User: The target is the ribonuclease P/MRP 14 subunit from Percomorphaceae.

Target sequence: MKPADQKDESPVYQRVVLKNASPYHYMKVCLVLENESTRLSAVELKQFIITGLKSLYGEVGAALNFDVLKYDADTLTAFLRVYSRGLVKLWSSLTLLGSYQNQACAFRVLQVSPFLLALTGNSRELQ

Starting nanobody, numbered sequentially along the chain: QVQLQESGGGLVQAGGSLRLSCAASAAISSFNNLGWYRQAPGKERAAAAAAIGPDLTVAADSVKGRFTISRDNAKNTVYLQMNSLKPEDTAVYYCAAGGNDYRARRYWGQGTQVTVSS

This is the structural model for those sequences.
Amino acid sequence: MKPADQKDESPVYQRVVLKNASPYHYMKVCLVLENESTRLSAVELKQFIITGLKSLYGEVGAALNFDVLKYDADTLTAFLRVYSRGLVKLWSSLTLLGSYQNQACAFRVLQVSPFLLALTGNSRELQ
Amino acid sequence: QVQLQESGGGLVQAGGSLRLSCAASAAISSFNNLGWYRQAPGKERAAAAAAIGPDLTVAADSVKGRFTISRDNAKNTVYLQMNSLKPEDTAVYYCAAGGNDYRARRYWGQGTQVTVSS
């Protein structure tokens, strides 16, 4: 895979000047599967998300850098970090994934934020 | 039960255009995502274009700049405008709708054939 040929010509030289501008966005997501006993490791979760990126955006999209910052394998809840320019690619790929190992699934995007504090969500999300 | 009905497929020469329509039996504003998927012979079904929420639209890189998804909430209809068609765009095109409710799984239409001749 060859590196993406990107030039950041954003008018936000302001980002450099505006030291508090966030280069990242953070997503809290939950994978919901038809079989509630199915579990994924963090590696399996990341690979699954990469398949969605590849399906929609090809090999360049599959190379999109994102991090799984926190993952609860019991609730299938993950906190993801992605460069702000990649947010739409990541979000769309999560939304359009609908099958894991031949069982129906969906990612629930619970929160999207440029602020890291959103990542410390309470494990009491179940209602 | 939501029903989706595609129309507008057919045979077209390379470089031509088609507009696909997908009529829904329920309000399309109630879905988290609406999309067009396609399946060429011997290949897996893959997303071509989608509308996610009220303002975001995306297209697969293979059709970017050529395919545009749109919707008319008043008519409960999703559209796919396909321009500059290529033979590799030949596939069955499916309309799909999904929500945040995992039990509601993605709803699919029966598909419409698009054939692009060189």
């Amino acid at each position: 895979m060859k590196p993406a040929d990107q030039k950041d010509e954003s008018p936000v030289y302001q980002r450099v000047v505006l030291k508090n501008a966030s280069p990242y966005h953070y997503m809290k997501v939950c994978l919901v599967l038809e079989n509630e006993s199915t579990r994924l490791s963090a590696v399996e979760l990341k690979q699954f998300i990469i398949t969605g990126l590849k399906s929609l955006y090809g090999e360049v999209g599959a190379a999109l850098n994102f991090d799984v910052l926190k993952y609860d394998a019991d609730t299938l809840t993950a906190f993801l970090r992605v460069y702000s320019r990649g947010l739409v690619k990541l979000w769309s790929s999560l939304t359009l994934l609908g099958s894991y190992q031949n069982q129906a699934c969906a990612f629930r995007v619970l929160q999207v934020s440029p602020f890291l504090l959103a990542l410390t969500g309470n494990s009491r999300e179940l209602q | 039960q939501v029903q989706l009905q595609e129309s507008g497929g057919g045979l077209v020469q390379a470089g031509g255009s088609l507009r696909l329509s997908c009529a829904a039996s329920a309000a399309i504003s109630s879905f988290n995502n609406l999309g067009w998927y396609r399946q060429a012979p011997g290949k897996e079904r893959a997303a071509a274009a989608a509308a996610i929420g009220p303002d975001l639209t995306v297209a697969a890189d293979s059709v970017k700049g050529r395919f545009t998804i749109s919707r008319d909430n008043a008519k409960n209809t999703v559209y796919l405008q396909m321009n500059s068609l290529k033979p590799e765009d030949t596939a069955v095109y499916y309309c799909a709708a999904g929500g945040n409710d995992y039990r509601a799984r993605r709803y699919w239409g029966q598909g419409t054939q698009v054939t692009v001749s060189s």

All structures and binding changes here come from a model's predictions for each variant, not from measurements.

What does A50K+N100R do to the nanobody?

Model: It is predicted to be very damaging. Binder A50 in CDR2 rests against target L96, while N100 in CDR3 only grazes target R108. The variant has no reliable placement. Lysine may be too long and charged beside that leucine, and arginine could repel R108. The starting design remains the template.

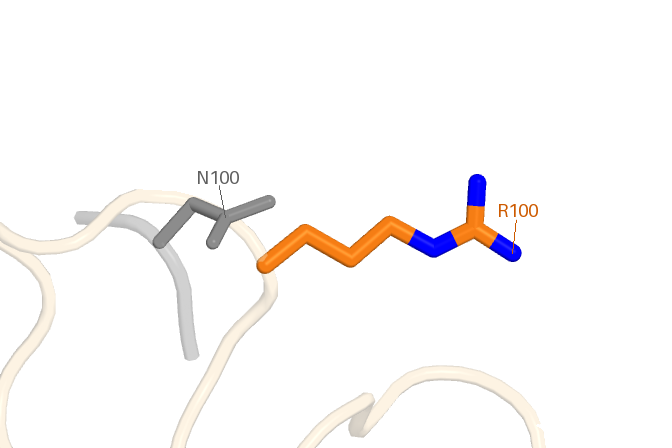
N100R is overlaid on the template's pose, old side chain gray and new orange, with no target residue (blue in other views) near enough to draw. Each close-up shows one of several predicted models, with close polar atoms joined by dashes; the text counts only contacts that most of the models share.

User: What about I52T+R106K?

Model: Binding becomes far less likely, by the model. In the template, I52 lies against S92 and T95 of a target helix, and binder R106 hydrogen-bonds to the backbone of target T95 and L96. No convincing complex emerges for the variant. Threonine offers less nonpolar surface and lysine lacks arginine's spread of hydrogen-bond donors, so either could be responsible.

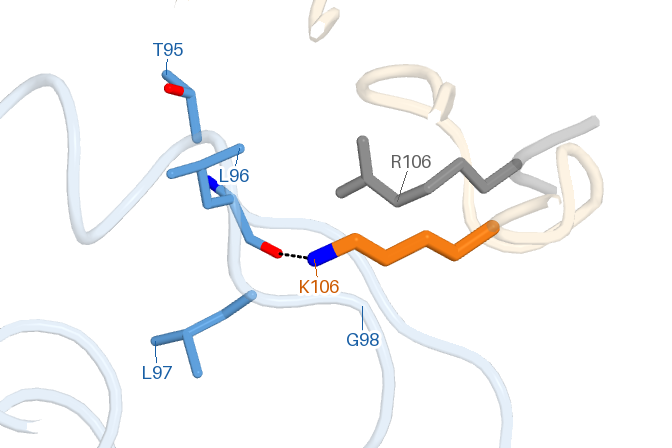
R106K is shown with target T95, L96, L97 and G98.

User: And I52E+N100G?

Model: This pair is predicted to be very harmful, leaving the binder's position uncertain. Glutamate puts a charge where I52 met target S92 and T95, which is probably costly to bury. Glycine removes the side chain near target R108 and may loosen CDR3.

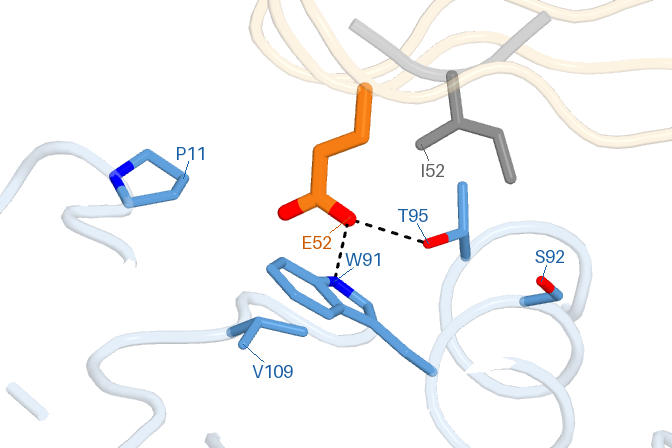
I52E appears among target P11, W91, S92, T95 and V109.

User: How does A50N+Y102D fare?

Model: It is much less likely to bind, and the model cannot settle on a pose. Asparagine brings a larger, polar group to the spot where A50 touches target L96, plausibly a poor match. Binder Y102 only brushes target V32, but its replacement could contribute too.

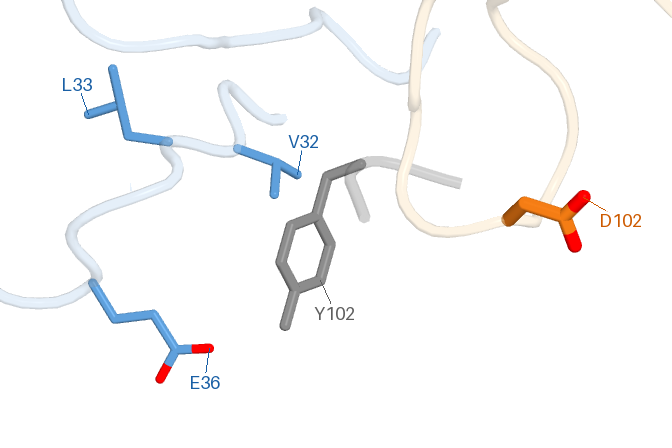
Y102D is overlaid on the template's pose near target V32, L33 and E36.

User: What happens with N33H+I52N?

Model: The predicted damage is severe. Binder N33 in CDR1 and I52 both lean on target T95, and the variant yields no trustworthy contacts to compare. Another polar replacement at 52 suggests that this site prefers hydrocarbon, though histidine might also crowd T95.

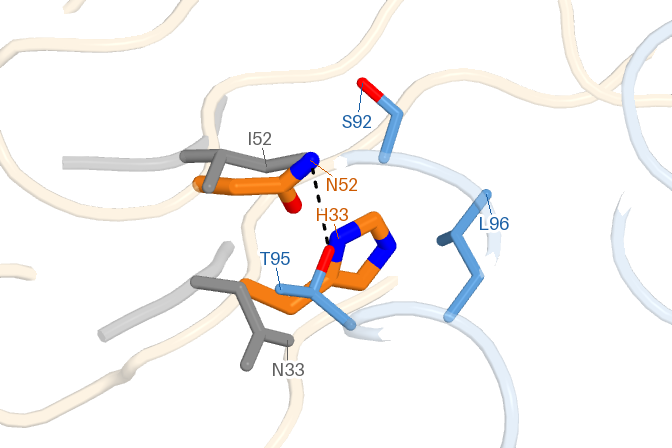
I52N and N33H are shown beside target S92, T95 and L96.

User: What about L56P+Y102F+R106Y?

Model: Together they are predicted to be highly damaging, with no dependable pose. Binder L56 touches target V88, and proline could lose that contact or bend CDR2. Tyrosine is unlikely to reproduce R106's bonds to the target backbone, while Y102F removes a hydroxyl from a residue in marginal contact with target V32.

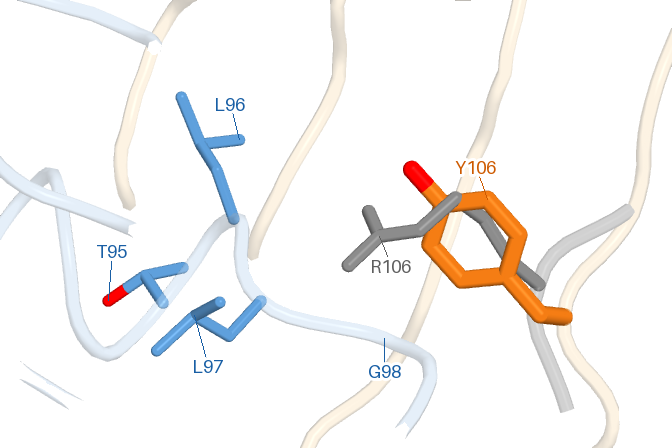
R106Y is overlaid on the template's pose beside target T95, L96, L97 and G98.

User: And A59Y+R106D?

Model: This variant is less likely to bind, by the model, though the drop is smaller than the earlier ones. Its placement is again unresolved. Aspartate cannot donate the hydrogen bonds that R106 makes to target T95 and L96, and tyrosine adds bulk where binder A59 just reaches target Y57.

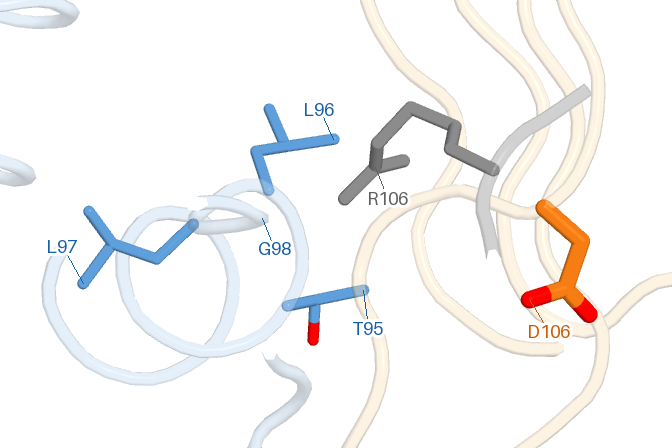
R106D is overlaid on the template's pose with target T95, L96, L97 and G98.

User: What does I52L+Y102K do?

Model: It is predicted to be advantageous and becomes the template. L52 keeps the contacts with target S92 and T95 and also reaches L96, while K102 trades a faint contact with target V32 for one with R108. Elsewhere, binder A104 settles against target R108, and binder R106 gains a hydrogen bond to the backbone of target L97. Leucine may fit the helix better while staying nonpolar, but neither mutation is tested alone.

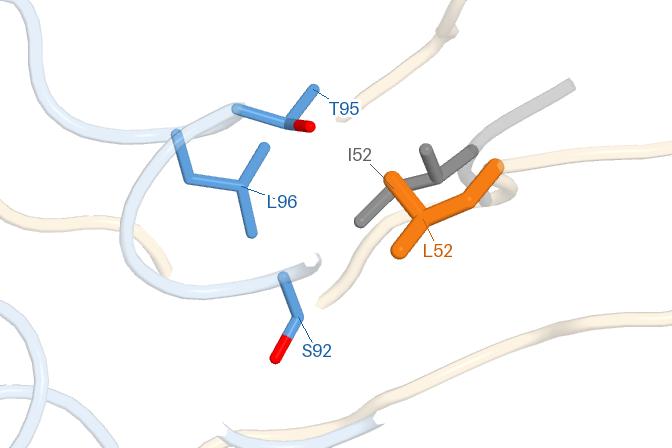
I52L is shown against target S92, T95 and L96.

User: How about N32Y+G99L+K102Y?

Model: The model rates this as more likely to bind, so all three carry forward. Binder N32 had no lasting target contact, whereas Y32 hydrogen-bonds to target W91 and lies against T95 and V109. Its ring and hydroxyl plausibly help by spanning helix and strand. Position 99 makes no consistent contact before or after, so contacts reveal no role for it, and the restored Y102 only skims target V32 and R108.

Binder N100 also gains hydrogen bonds to target R108 and V109, and binder A104 shifts from target R108 to A106.

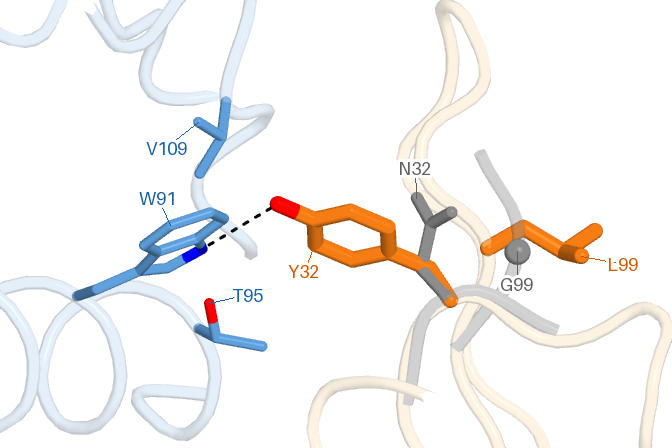
N32Y and G99L appear with target W91, T95 and V109.

User: What comes of N33A+G98K?

Model: The pair is predicted to be helpful and joins the template. Binder G98 made no steady contact, but K98 lies along target T95 and hydrogen-bonds to the backbone of target F107. That suits lysine's hydrocarbon stem and donor tip. A33 nearly gives up N33's contact with T95, perhaps making room for the lysine, although their contributions cannot be separated. Binder Y32 and A104 also gain packing against target W91 and R108, respectively.

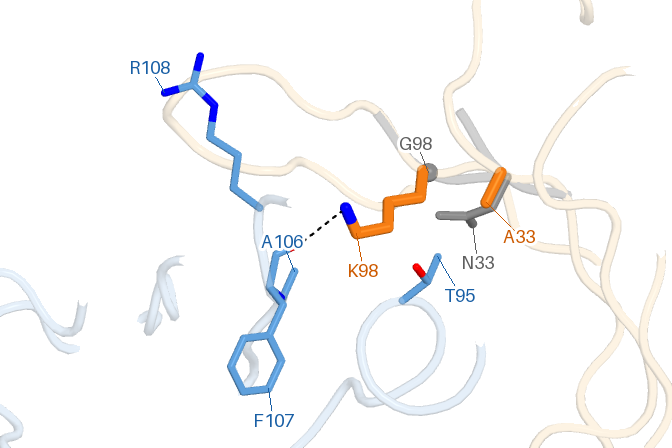
G98K and N33A are shown with target T95, A106, F107 and R108.

User: And A50I+A104S+R106L?

Model: That combination is predicted to be very harmful, and no credible pose remains. In the template, A50 meets target L96, A104 nestles among target V32, A106 and R108, and R106 bonds to the backbone of target T95 and L97. Added bulk at 50, polarity at 104 or the loss of donors at 106 could each explain it.

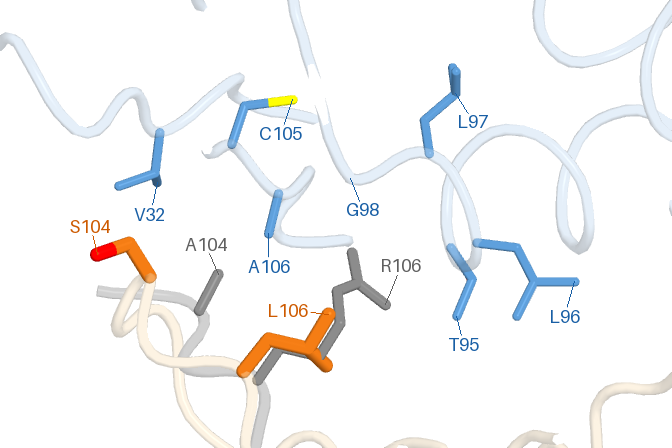
A104S and R106L are overlaid on the template's pose with target V32, T95, L96, L97, G98, C105 and A106.

User: What about N100W+A104F?

Model: By the model, binding is much less likely. W100 gives up N100's hydrogen bonds to target R108 and V109 and touches target S10 and P11 instead. F104 retains only R108 of alanine's target neighbors. Further away, binder Y32 loses its packing against target W91 and V109, and binder L56 leaves target V88. The large rings may keep CDR3 from sitting close to the strand.

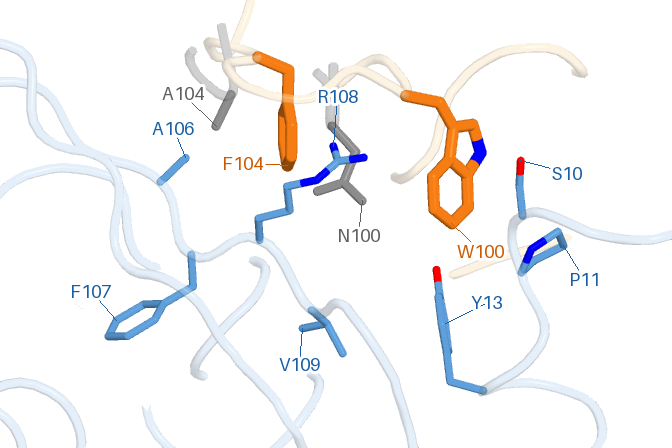
A104F and N100W appear with target S10, P11, Y13, A106, F107, R108 and V109.

User: How does Y32L+V58A do?

Model: It is predicted to be strongly damaging, with no well-defined complex. Leucine cannot make Y32's hydrogen bond to target W91 and may cover T95 and V109 less well. Alanine also shortens binder V58, which rests on target S92, so the loss cannot be assigned to position 32 alone.

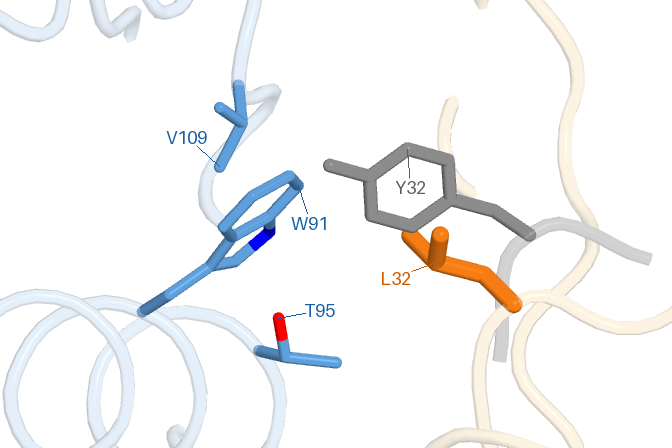
Y32L is shown beside target W91, T95 and V109.

User: And A59P+A104S?

Model: This one is far less likely to bind, by the model, which cannot place it reliably. Serine again adds a hydroxyl where A104 fits against target V32, A106 and R108, possibly spoiling a snug nonpolar contact. Binder A59 hardly meets target Y57, but proline there could distort the neighboring backbone.

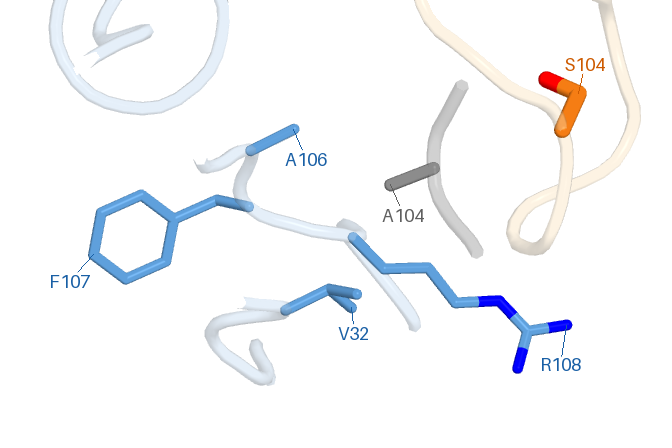
A104S is overlaid on the template's pose near target V32, A106, F107 and R108.

User: What does A50W+D101T do?

Model: The prediction is that it is very harmful. W50 reaches target L56 and S92 as well as L96, but the binder shifts. Binder Y37 loses its hydrogen bond to the backbone of target L96, Y32 parts from target V109, and A60 from target L56, although R106 gains a bond to the L96 backbone. T101 preserves D101's backbone hydrogen bond to target R108, so tryptophan's bulk is the likelier cause, though it is not isolated.

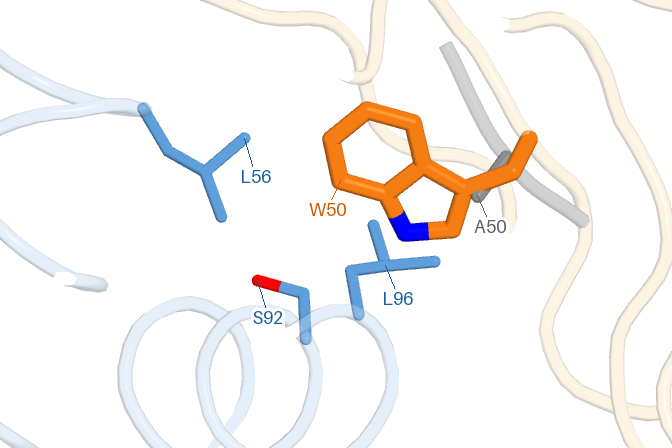
A50W is shown with target L56, S92 and L96.

User: Which design comes out best overall?

Model: The template carrying N32Y+N33A+I52L+G98K+G99L, with position 102 back at its original tyrosine. By the model, it is far more likely to bind than the start, and its interface is confidently predicted.

Final sequence: QVQLQESGGGLVQAGGSLRLSCAASAAISSFYALGWYRQAPGKERAAAAAALGPDLTVAADSVKGRFTISRDNAKNTVYLQMNSLKPEDTAVYYCAAKLNDYRARRYWGQGTQVTVSS

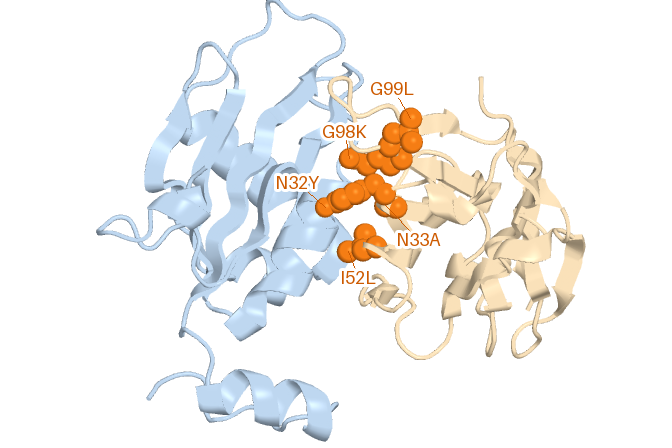
The whole final complex shows the target in pale blue and the binder in pale orange, with side chains that differ from the start as orange spheres.

User: What does this target want from a binder?

Model: The predictions favor covering the target helix from V88 to L96 while hydrogen-bonding to the strand around R108. On the helix, they favor nonpolar binder residues: leucine at 52 and 56, valine at 58 and small alanines at 47 and 50. Binder Y32 and K98, with a small A33 alongside, link helix and strand by combining packing with a hydrogen bond.

The target's backbone is a recurring partner. Binder R106 bonds to it at T95 and L97, binder Y37 at L96, and binder D61 at L56. Along the strand, the favored CDR3 keeps the hydrogen bonds of N100 and D101 and a compact A104, while its R103 forms a salt bridge with target E36.

The predictions argue against polar residues at binder position 52, anything larger than alanine at 50 or 104, and replacing Y32, N100 or R106. Since every variant combines mutations, these preferences are inferences, best supported at 50, 52 and 106, where several different substitutions agree.